# A helical minibinder against an abalone PTPMT1-like phosphatase

A largely greasy helix offers a binder plenty to pack against but few polar groups to fix its position. This site on the phosphatidylglycerophosphatase and protein-tyrosine phosphatase 1-like protein from *Haliotis* posed that problem: a hydrophobic N-terminal helix lay beside a second helix bearing a tryptophan and several charged side chains. All structures and outcomes described here are computed predictions that have not been verified by experiment.

Target sequence: MSMFAKIAFYPTVGYTLFMAQVSSRKYYNRINDTVVLGALPIKWILKELTAKESVTALVSVNENFELESLVPSKEDLRQRGIDQLQLPTVDYVGTPSQDNIRRAVDFITKYREKKETVYVHCKAGRTRSSTVVACYLMETYNYTPEQAVDFIKARRPHVWIREKQWNSIRTFYREIHKDPVSG

Starting binder, 92 residues: DDEDDERDEDLIERLEDFIEIFREFLKVVKEFKENNGDGSEEEEEFVGFSVRQMKAFAKGALRYFRRNRRRGFDRDLRKLRRLLFELYDIAR

Structure prediction before any mutation:
């Protein structure tokens, strides 16, 4: 992993936080009763998420280094009663693998059944995490890819879903509409 | 005024999150300079650009939080100002 990725990371996080402070963009947005979608859960943002949005679990769609310095460790989160699923991206185009999307959707569904809230995030809360949330909405509410993406954009307008994310979302859609698995 | 008090606490927390972002950035840049002292011209230019961006953000944050100054800001505003000076030093 490049030192330059670490150096570029902090200006991006700083920009995201600054724009949320001085513009109409929000650092995070509630998508439905279960899901809040947003950017990196820095210390006080995380406190706000737990206090104001009742978040009890995180889905972190990040490279490992992105979680090292500004996000509490998994152990620190556990001590606060916050569960965390870490889904390192293995695809350089910023799209989580189908296996990781399945793990994320199952994790979110578990918390939906408990009537608890999950924060789904990446670095900026625009691409990697929105892909996961779209797939969750498709499975949970029988949305088409277009319906899921429109639902998200209505609530977080600056999500950025490009061709590769669309391909990943459509692949997941086809998988959940295939014949039932024998398991 | 109850809304103002809640907004004041939110502002202090945002200021502290900014401070942590700037502090961690400085750590990484300092490590780069200590461990990669013979970096390429392209690498040094990239780092310089990133430092200039963070300097601009720190300056903007300092201006914003001074304009919106509340009780409890003083220690954190001093921290932010010190971090801004460190960014100027590195940008030299």
């Amino acid at each position: 992993m490049s030192m330059f990725a670490k150096i570029a990371f902090y200006p991006t996080v700083g920009y995201t936080l600054f724009m949320a402070q001085v513009s109409s963009r929000k650092y995070y947005n509630r998508i439905n009763d279960t899901v809040v979608l947003g950017a990196l859960p820095i210390k006080w943002i995380l406190k706000e998420l737990t206090a104001k949005e009742s978040v009890t679990a995180l889905v972190s769609v990040n490279e490992n280094f992105e979680l090292e310095s500004l996000v509490p460790s998994k152990e620190d989160l556990r001590q606060r009663g916050i569960d965390q699923l870490q889904l390192p991206t293995v695809d350089y185009v910023g799209t989580p693998s189908q296996d990781n999307i399945r793990r994320a959707v199952d994790f979110i569904t578990k918390y939906r059944e408990k009537k608890e809230t999950v924060y789904v995030h990446c670095k900026a809360g625009r691409t990697r995490s929105s892909t996961v949330v779209a797939c969750y909405l498709m499975e949970t509410y029988n949305y088409t890819p277009e319906q899921a993406v429109d639902f998200i954009k209505a609530r977080r307008p600056h999500v950025w879903i490009r061709e590769k994310q669309w391909n990943s979302i459509r692949t997941f859609y086809r998988e959940i509409h295939k014949d039932p698995v024998s398991g | 005024d109850d809304e103002d008090d809640e907004r004041d606490e939110d502002l202090i927390e945002r200021l502290e999150d900014f401070i942590e972002i700037f502090r961690e950035f400085l750590k990484v840049v300092k490590e780069f300079k200590e461990n990669n002292g013979d970096g390429s011209e392209e690498e040094e230019e990239f780092v310089g650009f990133s430092v200039r961006q963070m300097k601009a953000f720190a300056k903007g944050a300092l201006r914003y939080f001074r304009r919106n100054r509340r009780r409890g800001f003083d220690r954190d505003l001093r921290k932010l100002r010190r971090l801004l000076f460190e960014l100027y030093d590195i940008a030299r």

Mutations always refer to the binder. Each mutant was made from, and compared with, the parent, meaning the best design up to that point.

## The face around target Y10 and its flanks

The first mutant was E24->L + F25->W + E31->P. Binder E24 had lain against target Y10, S69 and L70, and F25 against target I7, Y10 and P11, while E31 had no steady partner. The modelled interface deteriorated sharply. Both new interface side chains kept their neighbours, and the tryptophan added a hydrogen bond to the backbone of target I7. A proline inside helix 1 may have outweighed this, though its effect was not isolated.

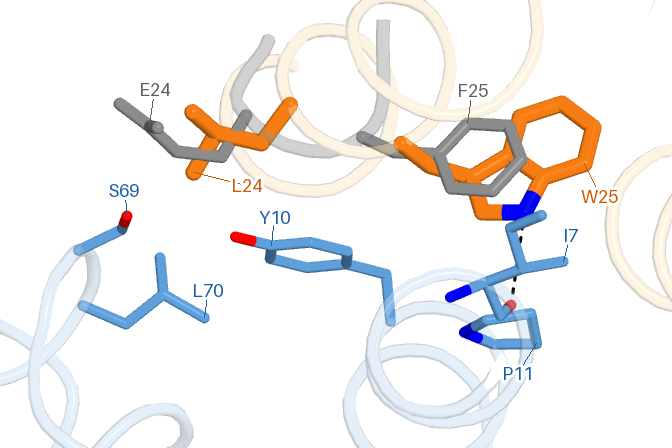
F25->W and E24->L by target I7, Y10, P11, S69 and L70, with old side chains gray, new ones orange and target residues blue. Only one of the repeated predictions is pictured each time, with dashes for its possible hydrogen bonds; only those that persist from model to model count as bonds in the text.

E13->Y + D17->A replaced two acids that touched target W44. E13 had also formed a salt bridge with target K47, and D17 had packed against target I42 and hydrogen-bonded to the backbone of W44 and I45. The pair was predicted to impair binding. Tyrosine still met the tryptophan, but alanine only grazed the target, and losing those polar links probably accounted for the decline.

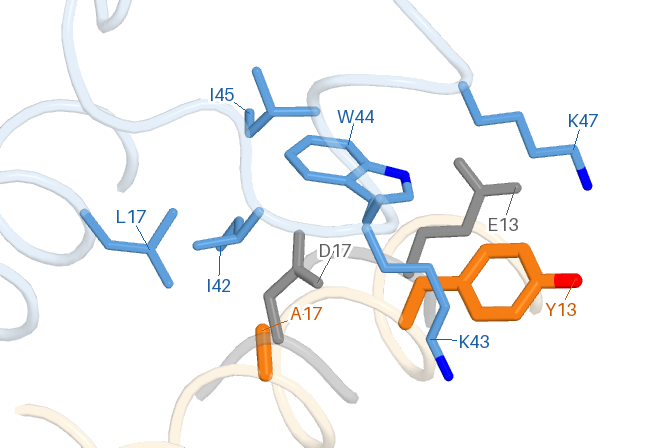
D17->A and E13->Y near target I42, W44, I45 and K47.

In helix 2, M54->L + A61->F altered a methionine resting on target Y10 and P11 and an alanine just brushing target F18. This was expected to reduce affinity. The phenylalanine reached target L17, F18 and Q21, but leucine scarcely met P11, and binder Q53 and F57 lost that proline too. Bulk at one end may have lifted the helix at the other.

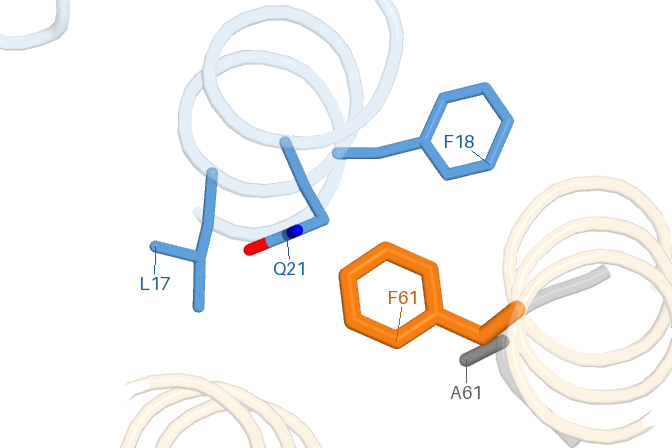
A61->F beside target L17, F18 and Q21.

E24->M + F25->V changed the two binder residues lying over target Y10, with S69 and L70 on one side and I7 and P11 on the other. Predicted binding was severely impaired, and no reliable bound arrangement emerged. Valine, short and poorly suited to helices, may have left the surface underfilled.

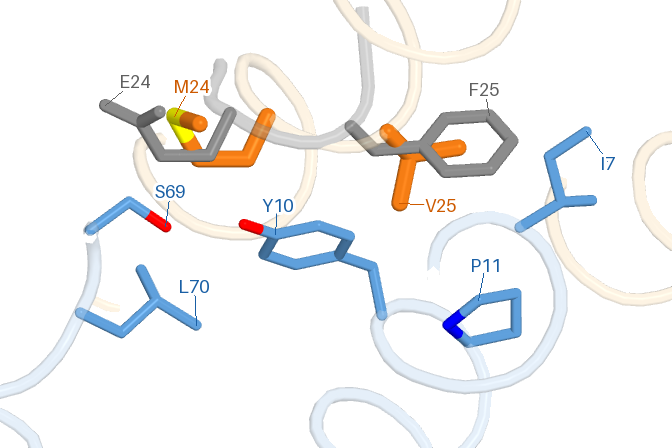
E24->M and F25->V around target I7, Y10, P11, S69 and L70.

## The polar rim at target Q21 and E48

R14->F + E16->A + A61->R removed an arginine that lay against target Q21 and paired with E48, a glutamate hydrogen-bonded to target W44, and the alanine near target F18. The modelled interface deteriorated greatly. The phenylalanine settled among target L17, Q21 and I45, and the new arginine hydrogen-bonded to Q21. The salt bridges to target E48 and K47 both disappeared, however, suggesting that extra packing was a poor substitute for charge pairing.

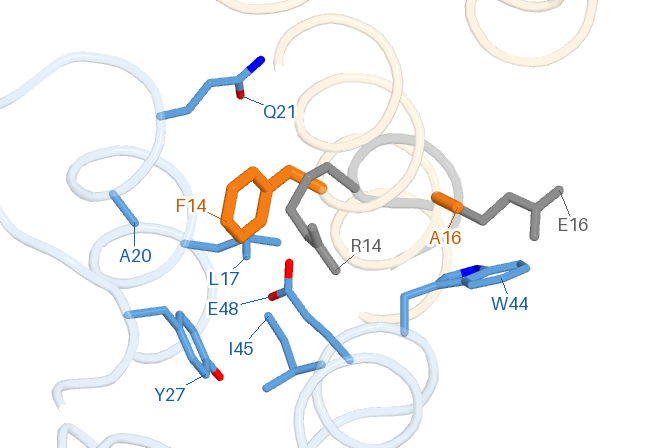
R14->F and E16->A near target L17, Q21, W44, I45 and E48.

The same arginine changed in R14->L + E24->Y + E43->A, along with the glutamates on target Y10 and F4. A large reduction in affinity was expected. Positions 24 and 43 kept their partners, and leucine touched target L17, Q21 and W44. The salt bridges to target E48 and K52 were gone, again pointing tentatively to the charged rim.

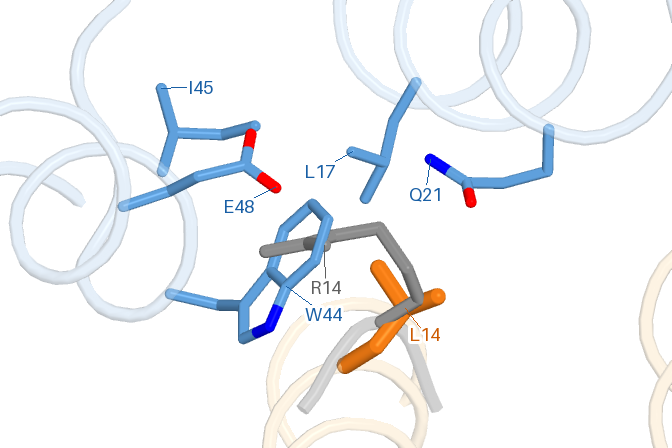
R14->L among target L17, Q21, W44, I45 and E48.

## Along the target's N-terminal helix

I21->V + F25->H concerned the middle of the site, where binder I21 had touched target Y10, V13, G14 and L70, and F25 had covered target I7, Y10 and P11. The modelled interface improved, and this mutant became the parent. Valine gave up target G14 and histidine gave up I7, while binder F18 now reached G14 and binder S50 hydrogen-bonded to the I7 backbone. Slightly smaller side chains may have let the helices seat more closely, but neither mutation could be credited alone.

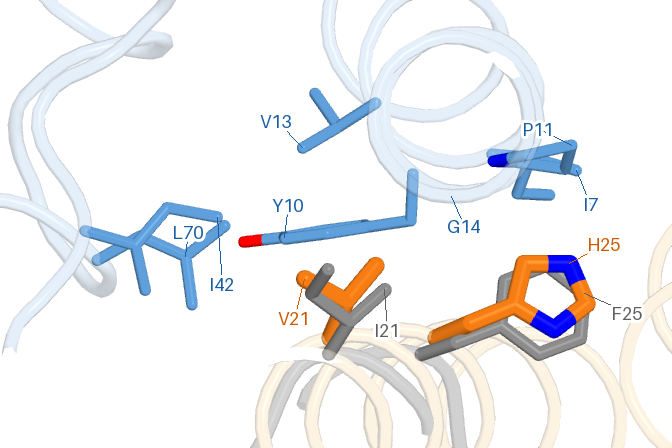
I21->V and F25->H against target I7, Y10, P11, V13, G14 and L70.

Next came E13->V + V28->D + F32->L. Besides E13, with its links to target W44 and K47, this changed a valine on target K6, I7 and Y10 and a phenylalanine on target M3, F4 and I7. The set was predicted to impair binding badly, leaving no dependable pose. Burying an aspartate against a greasy surface was a plausible cause, compounded by a smaller residue at 32 and a lost charge at 13.

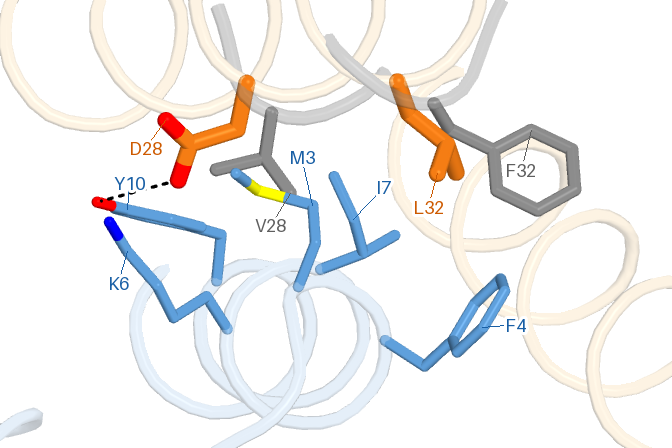
V28->D and F32->L by target M3, F4, K6, I7 and Y10.

Before F18->W + Y64->R, binder F18 had sat on target G14 and L17, and Y64 had packed against target Q21 and V22, hydrogen-bonding to the glutamine. Expected affinity fell. Tryptophan additionally reached target F18, and arginine bonded to the Q21 backbone. Binder R14 lost target Q21 and I45, so the larger ring may have crowded its neighbour.

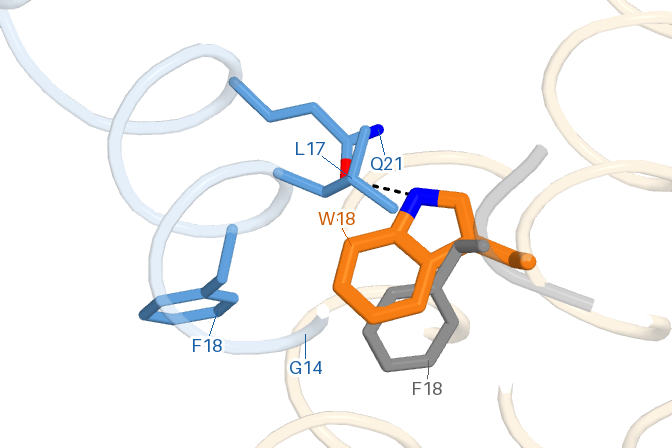
F18->W next to target G14, L17, F18 and Q21.

R14->L + S50->V took away the arginine contacting target Q21, I45 and E48 and the serine bonded to the backbone of target I7. The modelled interface deteriorated drastically, with no convincing placement of the binder. Neither replacement could supply the original polar interaction. Every mutant lacking R14 fared badly, although each carried other mutations.

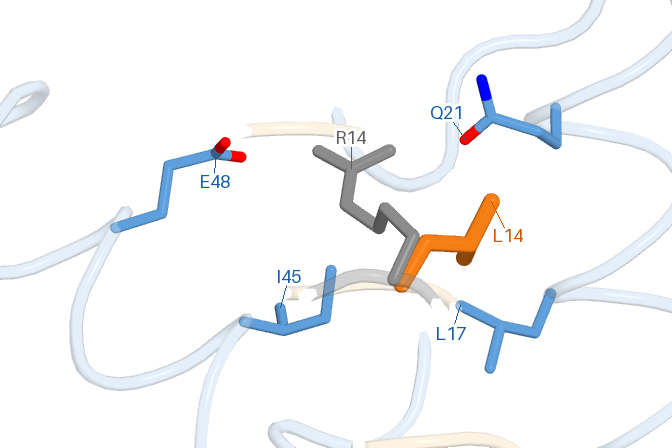
R14->L, laid onto the parent's pose, near target L17, Q21, I45 and E48.

## The edge at target I42 and W44, and neighbouring surfaces

D17->W + E43->F put aromatic rings in place of the aspartate tucked against target I42, W44 and I45 and the glutamate on target F4. Binding was predicted to suffer heavily, and the complex had no trustworthy pose. Tryptophan was probably too large for a spot so close to the target backbone.

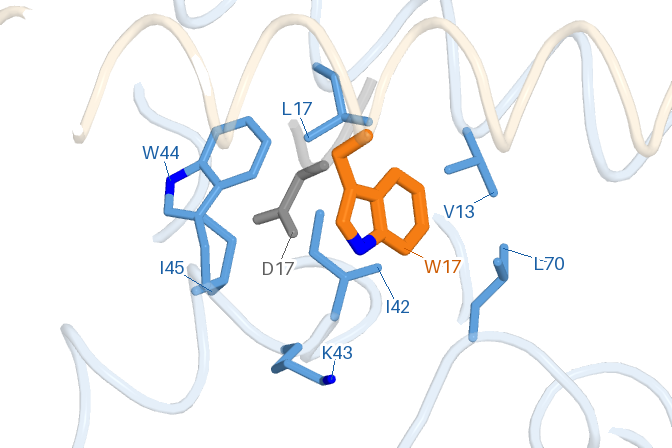
D17->W near target I42, K43, W44 and I45.

D17->L + E20->I + F57->M changed that aspartate again, plus a glutamate skimming target L70 and a phenylalanine on target P11 and Y15. The expected loss of affinity was large, and the binder's position was again uncertain. Leucine may have covered polar backbone groups of the target without satisfying them.

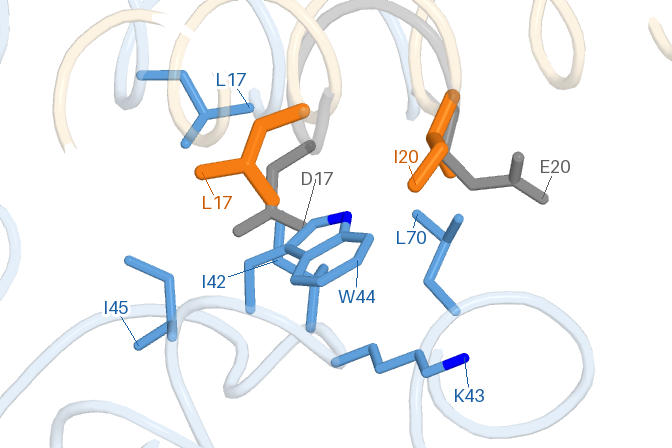
D17->L and E20->I near target I42, W44, I45 and L70.

E24->L + G39->A + F57->M combined changes to the glutamate on target Y10, S69 and L70, a loop glycine with no steady contact, and the phenylalanine on target P11 and Y15. It was predicted to improve binding and became the parent. Leucine kept the same neighbours, plausibly suiting them better than an acid, and flexible methionine also reached target G14. Alanine stayed clear of the target. The contributions were not separable, but the earlier setbacks involving E24->L or F57->M now seemed more likely due to their accompanying mutations.

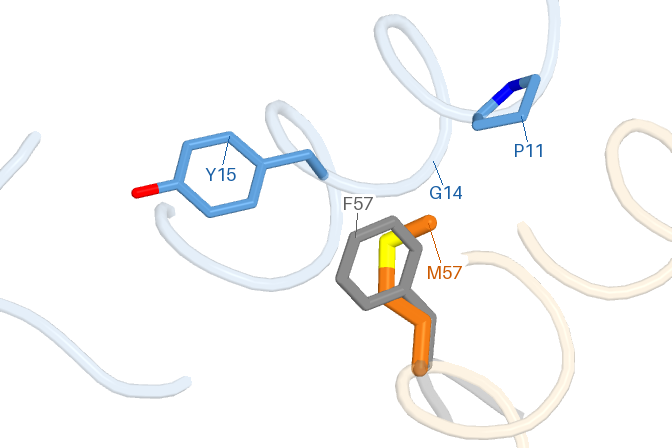
F57->M against target P11, G14 and Y15.

In D17->S + A91->L, the outgoing aspartate had touched target L17, I42 and W44 and bonded to the W44 and I45 backbone, whereas A91 in helix 3 had no steady contact. The modelled interface was essentially unchanged in quality, so the parent stayed. Serine made its own hydrogen bond to target W44, suggesting that a small polar group could stand in for the acid.

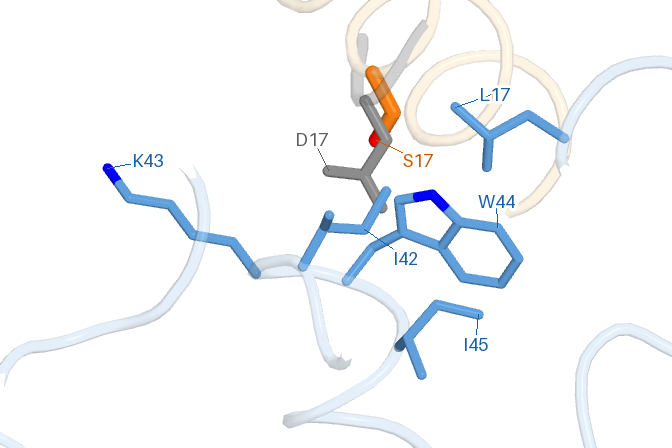
D17->S beside target I42, W44 and I45.

D17->P + V21->A altered the same aspartate and the valine on target Y10, V13 and L70. The pair was expected to reduce affinity steeply. Proline touched target L17 and I42 without hydrogen bonding, and alanine barely reached Y10. A distorted helix and an underfilled centre were both likely costs.

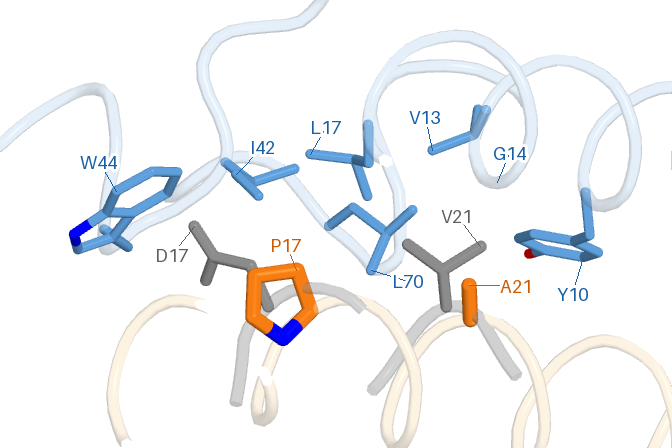
D17->P and V21->A near target Y10, V13, L17, I42 and L70.

D17->S + E34->R + S50->Q replaced the backbone-bonding aspartate, a glutamate without a steady partner, and the serine that touched and hydrogen-bonded to target I7. Predicted binding stayed about level, and the parent was kept. The new serine bonded to target W44, glutamine packed against target I7 and A8, and binder H25 took over the I7 backbone bond, perhaps compensating.

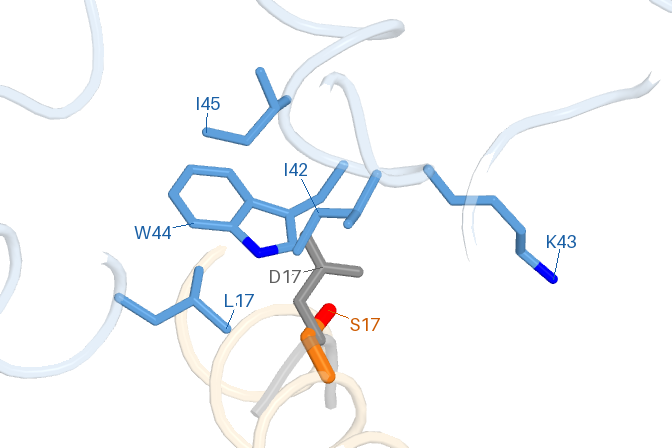
D17->S near target L17, I42, W44 and I45.

With D17->T + S50->Q, the binder's side chains bonded to the target backbone at W44, I45 and I7 were exchanged again. Expected affinity hardly moved, leaving the parent in place. Threonine only packed against target I42, and binder H25 again bonded to I7. The aspartate's hydrogen bonds thus appeared dispensable when the replacement was small and polar.

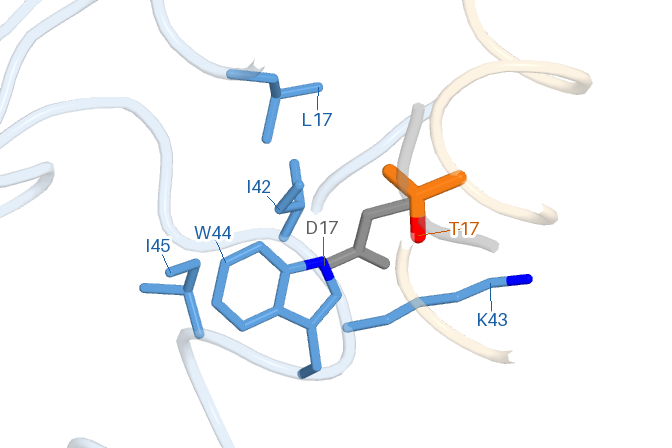
D17->T by target I42, W44 and I45.

D17->S + S50->Q + N68->Q changed those two positions together with an asparagine that had no steady target contact. The modelled interface neither improved nor deteriorated appreciably. Serine again bonded to target W44 and Q50 lay on target I7 and A8, while Q68 made no contact, consistent with a neutral exchange.

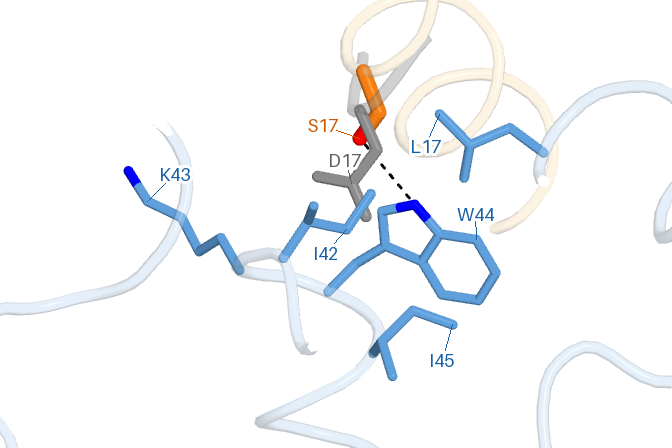
D17->S alongside target I42, K43, W44 and I45.

## The whole interface

The best design carried I21->V + F25->H and E24->L + G39->A + F57->M. It was predicted to bind better than the starting design, with a confidently modelled interface.

Final binder: DDEDDERDEDLIERLEDFIEVFRLHLKVVKEFKENNGDASEEEEEFVGFSVRQMKAMAKGALRYFRRNRRRGFDRDLRKLRRLLFELYDIAR

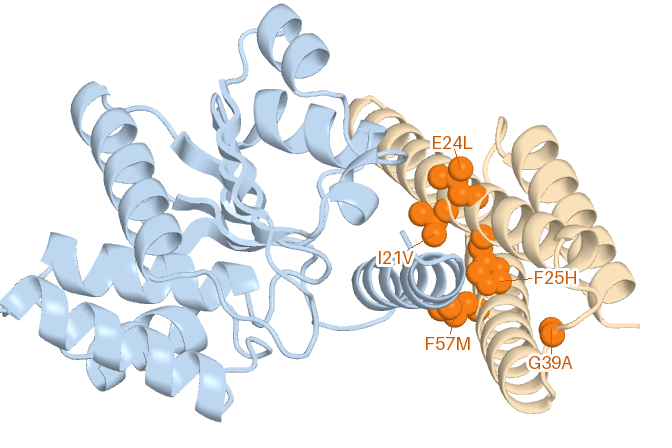
The final complex, with the target pale blue, the binder pale orange and side chains that differ from the start as orange spheres.

The predictions favored closely fitted, moderately sized side chains along the target's N-terminal helix: valine at binder position 21, leucine at 24 and histidine at 25 around target Y10, and methionine at 57 over target P11, G14 and Y15. Binder V28, F32 and F46 covered the greasy end of that helix, M54 rested on target P11, and F18 and Y64 held the stretch from target G14 to V22.

At the rim, they favored keeping binder R14 opposite target E48 and E13 opposite target K47, with aspartate, serine or threonine at position 17. Position 50 accepted serine or glutamine. Because mutations came in groups, the warnings are tentative, but the predictions disfavored prolines in helix 1, an acid at 28, nonpolar residues at 14 or 17, alanine at 21, and larger side chains at 18, 25 or 61.